Nanobody variants against a RelE/StbE family toxin

The target is an addiction module toxin of the RelE/StbE family.

Target sequence: MKYKVIIRQKAEKQLNKLDDSMKLKIMRYIKQNLNNTDNPKKFGKALRYNLKGFWRYRVENYRIIAKIEKDKLVILIVQIDKRDKIYI

Starting nanobody, numbered sequentially rather than by an antibody scheme: QLQLVESGGGLVQAGGSMRLSCAASGFIDDALMGWHRQAPGKQRELVAKIFLRLTKYDDSVKGRFTISRDNTKNTVYLQMNSLKVEDTAVYYCAALEFSENRFRRYWGQGTQVTVSS

Folding the sequences together gives this model.
Amino acid sequence: MKYKVIIRQKAEKQLNKLDDSMKLKIMRYIKQNLNNTDNPKKFGKALRYNLKGFWRYRVENYRIIAKIEKDKLVILIVQIDKRDKIYI
Amino acid sequence: QLQLVESGGGLVQAGGSMRLSCAASGFIDDALMGWHRQAPGKQRELVAKIFLRLTKYDDSVKGRFTISRDNTKNTVYLQMNSLKVEDTAVYYCAALEFSENRFRRYWGQGTQVTVSS
């Protein structure tokens, strides 16, 4: 009943482009709140419309877009969170 | 309270190779690990860093230096090939981590690398 976090290559590259401080904060968030969780929805928001089936998590001015699969949480995108728009 | 201990420095001829090691006293999987160097009369500068599997290098060492990590030994390496006199410096291992809502940076004592012509 625990979900393993998988970080896909695109998200990993996006993380690597961030300032060191921000990448460390995001990775700490993932470790503390998402990896090995029994409730992957707890801190997330289900996305709608053209993003139905994806989940969003927030860390400061950044968002994590993920898909919840069988027993894993697949992180697809890490990007700046512009509150009025979602860019995938 | 992470402690970092460098080893492997010394004297080497230009064109030679050397491997530096940095043993960590604790878990480093979540840390940004790196090598910095300080030549006489210069500021300490980043040489290479590693986070997860991803690496970045200063342009002056690309293609010659390789940073790597052995998680079973909590150790970070810097393989230095095609060494140049200008690579002469004290090399420092560094770790940056974020825990308990704070950033913490740790440094080793440094190891001297001297490249003779």

All structures and binding outcomes here are computed predictions, not measurements.

Q: What does F98Y, in the binder's CDR3, do to the starting design?

A: It is predicted to be helpful, and this mutant becomes the working design. Both rings lie against target L24, K25 and R28, although a backbone hydrogen bond to R28 disappears. The added hydroxyl may suit these charged neighbours, but the contacts do not explain the gain.

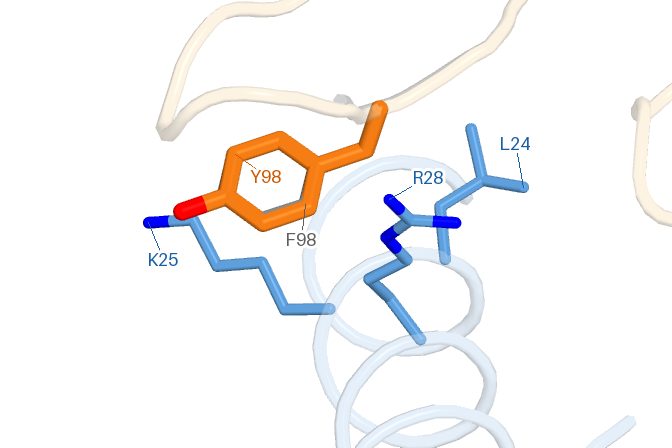
F98Y beside target L24, K25 and R28, with the old side chain gray, the new one orange and target residues blue. Only one of the repeated predictions is pictured each time, with dashes for its possible hydrogen bonds; the text goes by what most predictions agree on, which may be fewer bonds.

Q: How does the neighbouring mutation E97I fare?

A: It is predicted to be harmless but brings no gain, so E97 stays. The glutamate only grazes target L24, and isoleucine makes no lasting contact, so the interface changes little.

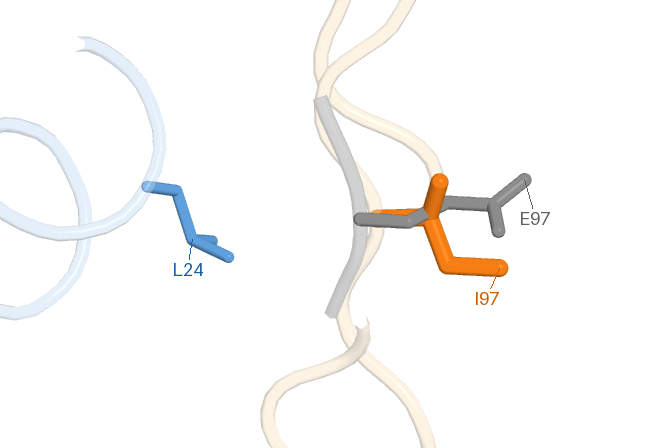
E97I beside target L24.

Q: What happens with F51N in CDR2?

A: This mutation is predicted to be harmful. Phenylalanine rests against target K23, L24 and M27, whereas the small, polar asparagine reaches only M27. Binder Y98 gains a backbone hydrogen bond to target R28, apparently too little to offset the lost hydrophobic contact.

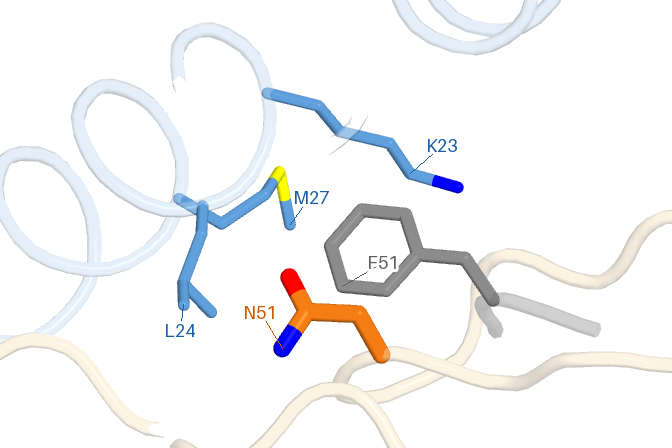
F51N with target K23, L24 and M27.

Q: What is the effect of R53T, also in CDR2?

A: It is predicted to be harmful. Arginine forms a salt bridge with target E12, while the short, neutral threonine finds no steady partner. Losing that charge pair probably outweighs a new contact between binder L96 and target D20.

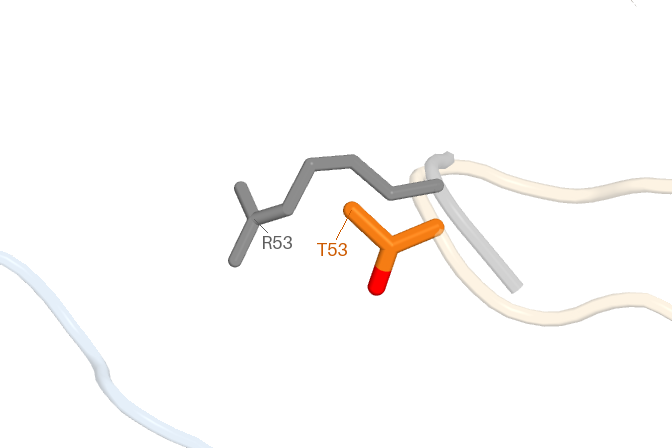
R53T, with the previous binder superimposed on the new pose.

Q: How does Y98E compare with the working design?

A: The swap is predicted to be harmful. Tyrosine covers target L24, K25 and R28, but the mutant cannot be placed reliably on the target. Loss of the ring is therefore only a tentative explanation.

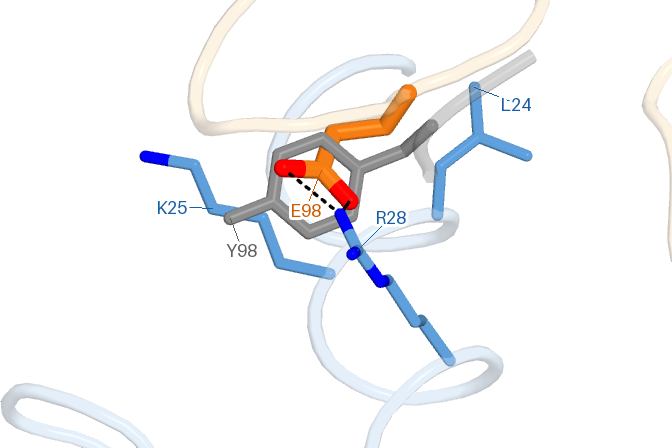
Y98E with target L24, K25 and R28.

Q: What follows from L32I+L54F, in CDR1 and CDR2?

A: The pair is predicted to be very helpful and joins Y98 in the working design. Binder I32 keeps leucine's contacts with target D20 and L24 and adds K23. Binder F54 keeps target E12 and N16 and adds K13, plausibly because a broad ring covers more of the helix.

Elsewhere, binder D30 gains target M27, and binder F51 trades target L24 for L15. This mutant alone cannot divide the credit between its mutations.

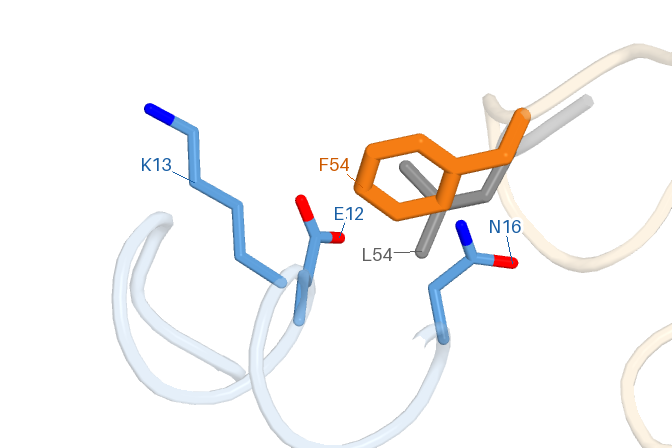
L54F with target E12, K13 and N16.

Q: What does F54L+N101R do?

A: It is predicted to be very harmful. Leucine at binder position 54 retains target N16 but loses E12 and K13. In CDR3, neither asparagine nor arginine at 101 holds on to the target, so the contacts point toward the lost ring without isolating it.

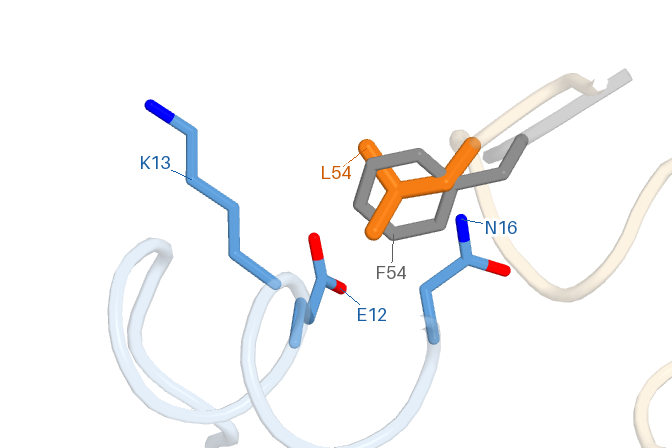
F54L, from the double mutant, with target E12, K13 and N16.

Q: How does Y98E fare now that the binder carries I32 and F54?

A: Here it is predicted to be very harmful. Glutamate still meets target L24 and K25 but loses R28, and it forms no salt bridge despite its basic neighbours. Binder I32 also loses target K23, while binder L96 gains target D20. This patch seems to prefer a ring to a complementary charge.

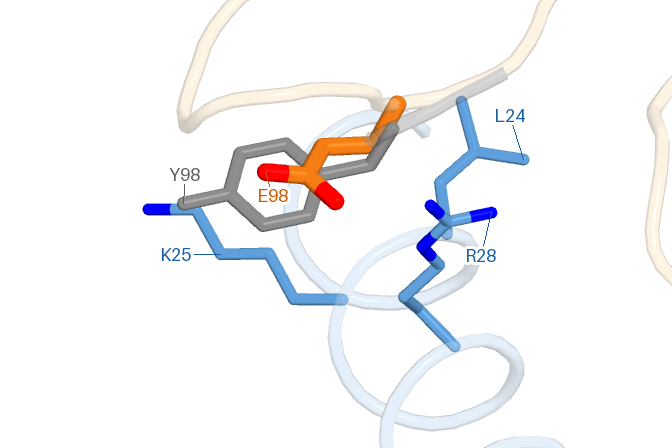
Y98E in the I32 and F54 background, with target L24, K25 and R28.

Q: What about F54L alone?

A: This reversal is predicted to be very harmful. Contact again shrinks from target E12, K13 and N16 to N16 only. With no other mutation present, the result shows that F54 matters in its own right in the working design.

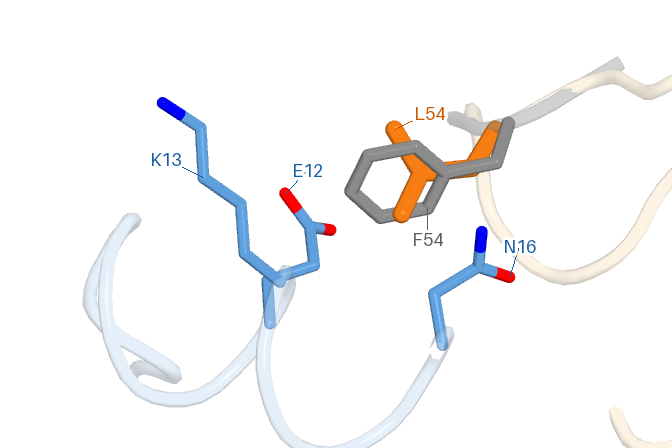
F54L alone, with target E12, K13 and N16.

Q: How does F54I compare with the working design?

A: Isoleucine is predicted to be very harmful too. It keeps target N16 but misses E12 and K13, and binder D30, I32 and F51 lose target M27, K23 and L15, respectively. Hydrophobicity alone seems insufficient without the ring's reach and flat face.

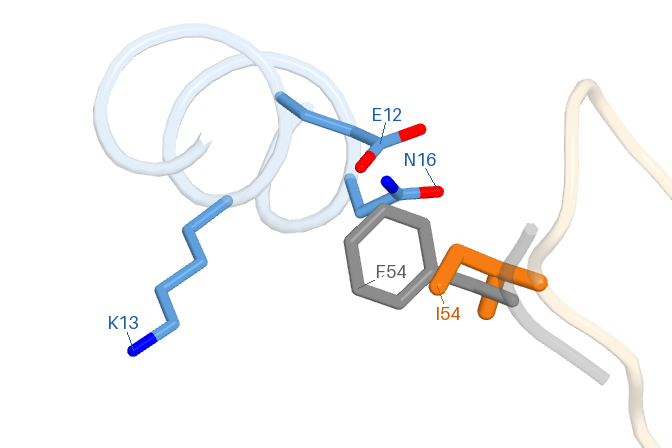
F54I with target E12, K13 and N16.

Q: What is the effect of F103W in CDR3?

A: The mutation is predicted to be very harmful. Phenylalanine sits against target S21, L24 and K25, while tryptophan, though larger, loses K25. The bulkier ring probably cannot settle the same way against this helix.

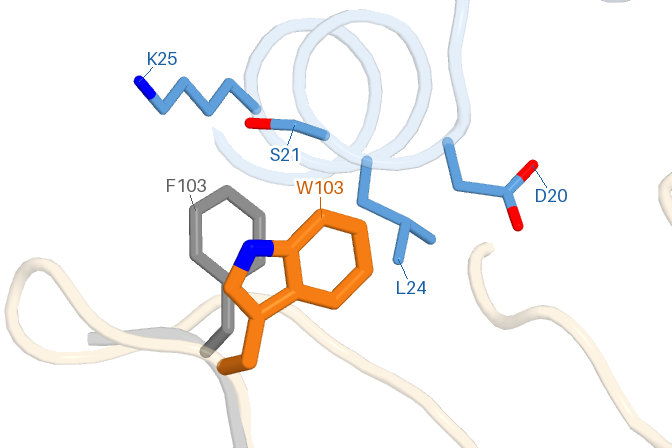
F103W with target D20, S21, L24 and K25.

Q: What happens with R53E+E97D?

A: Together they are predicted to be very harmful. Reversing the charge at binder position 53 removes the salt bridge to target E12. Binder D97 forms a new one with target R28, where E97 only brushed target L24, and binder I32 loses target K23. The lost E12 pairing is a likely cause, in line with R53T, though neither mutation is tested alone.

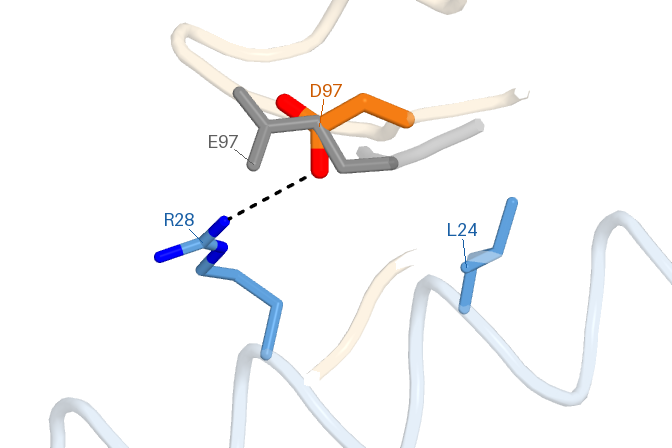
E97D with target L24 and R28.

Q: How does F54M+F103Y fare?

A: This combination is predicted to be harmful. Binder M54 keeps target E12 and N16 but loses K13. Binder Y103 keeps target S21 and L24 and adds a hydrogen bond to the S21 backbone, but gives up K25. Either loss could be responsible.

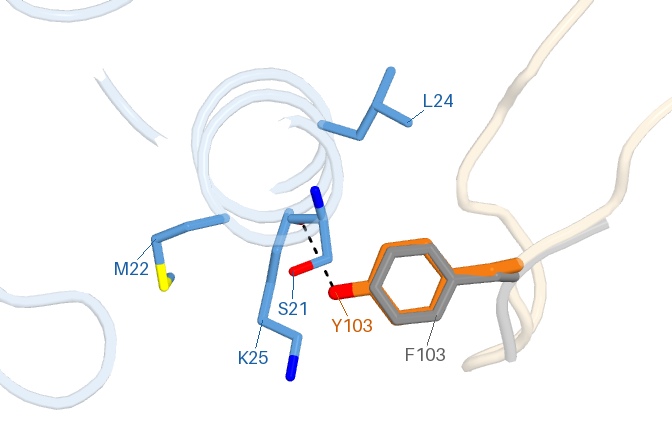
F103Y with target S21, M22, L24 and K25.

Q: What does Y98D do?

A: It is predicted to be very harmful. Aspartate stays against target L24 and R28 and forms a salt bridge with R28, but loses K25. Binder L52 also loses target M27, while binder L96 gains target D20. Even a paired charge appears a poor substitute for tyrosine's broad surface.

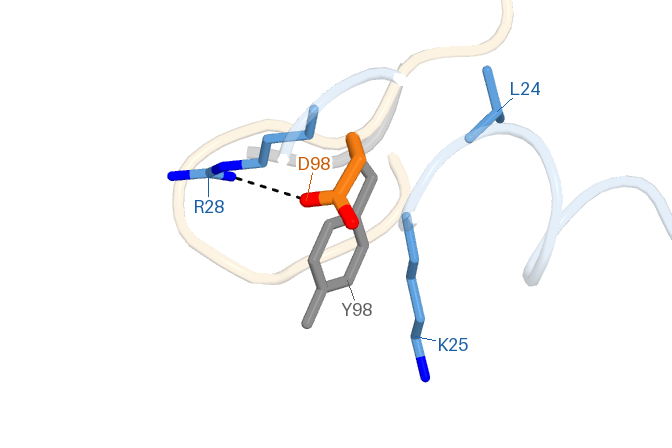
Y98D with target L24, K25 and R28.

Q: What follows from F51Q?

A: Glutamine is predicted to be very harmful. The ring spans target L15, N16, K23 and M27 in the working design, and glutamine retains only K23. Binder D30, I32 and F54 also lose target M27, K23 and K13, respectively, suggesting that F51 helps seat both CDR1 and CDR2.

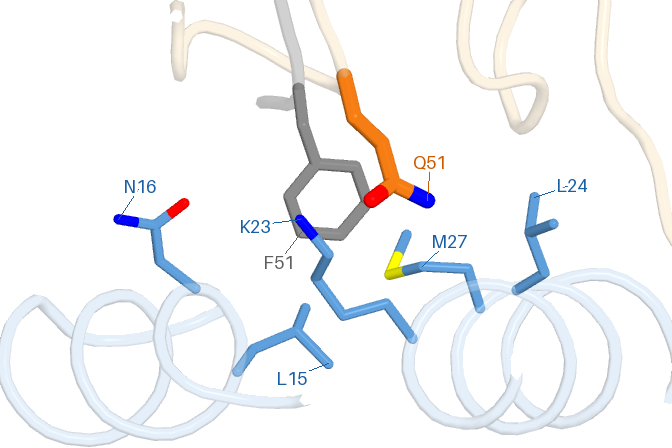
F51Q with target L15, N16, K23, L24 and M27.

Q: What is the effect of F27R in CDR1?

A: It is predicted to be harmless, with no real benefit, and is not kept. Phenylalanine only skims target K31, and arginine puts a positive charge near that lysine. The position is probably too peripheral for the repulsion to matter much.

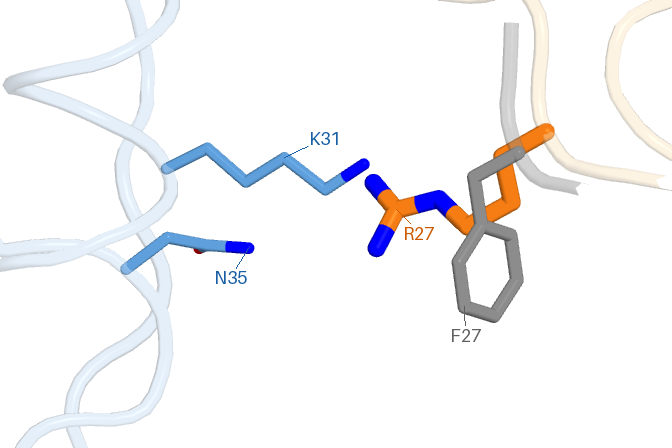
F27R with target K31 and N35.

Q: How does E97T fare?

A: It is predicted to be helpful and enters the working design. Threonine, like glutamate, makes only glancing contact with target L24, and binder I32 loses target K23. The contacts do not account for the improvement.

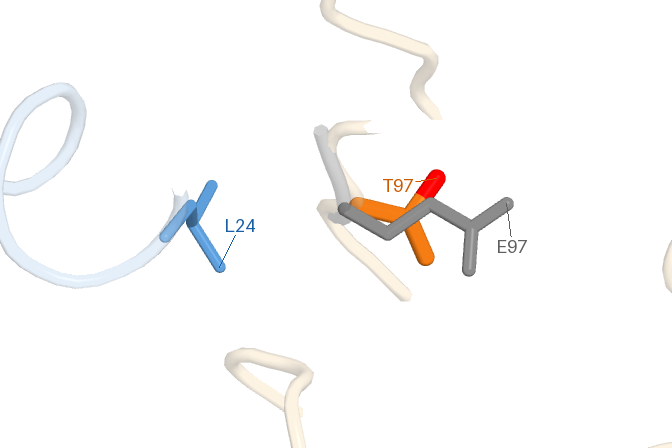
E97T beside target L24.

The best design overall carries L32I+L54F+E97T+F98Y and is predicted to be far better than the start.

Final sequence: QLQLVESGGGLVQAGGSMRLSCAASGFIDDAIMGWHRQAPGKQRELVAKIFLRFTKYDDSVKGRFTISRDNTKNTVYLQMNSLKVEDTAVYYCAALTYSENRFRRYWGQGTQVTVSS

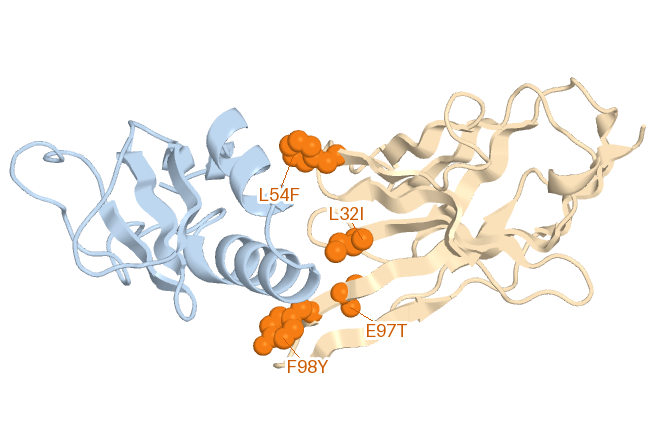
The final complex, with the target pale blue, the binder pale orange and the side chains that differ from the start as orange spheres.

The predictions favor a binder that lays aromatic rings along this target's helices. In CDR2, they favor F51 against target L15, N16, K23 and M27, and F54 against target E12, K13 and N16. In CDR3, they favor Y98 over target L24, K25 and R28, and F103 over target S21, L24 and K25. Binder I32, L52 and L96 add aliphatic contact around these rings, although their individual contributions are untested.

Charge pairs complete the modelled interface. A positive side chain at binder position 53, facing target E12, is the one supported by mutation. Binder K49 also pairs with target D20, binder D29 with target K31, and binder D30 with target R28 and K31. Threonine is favored at binder position 97 despite little direct contact.

On the binder, the predictions argue against polar amides at 51, leucine or isoleucine at 54, acids at 98, tryptophan at 103 and removing the positive charge at 53. They favor keeping the rings well seated over trading their contacts for a new salt bridge or hydrogen bond.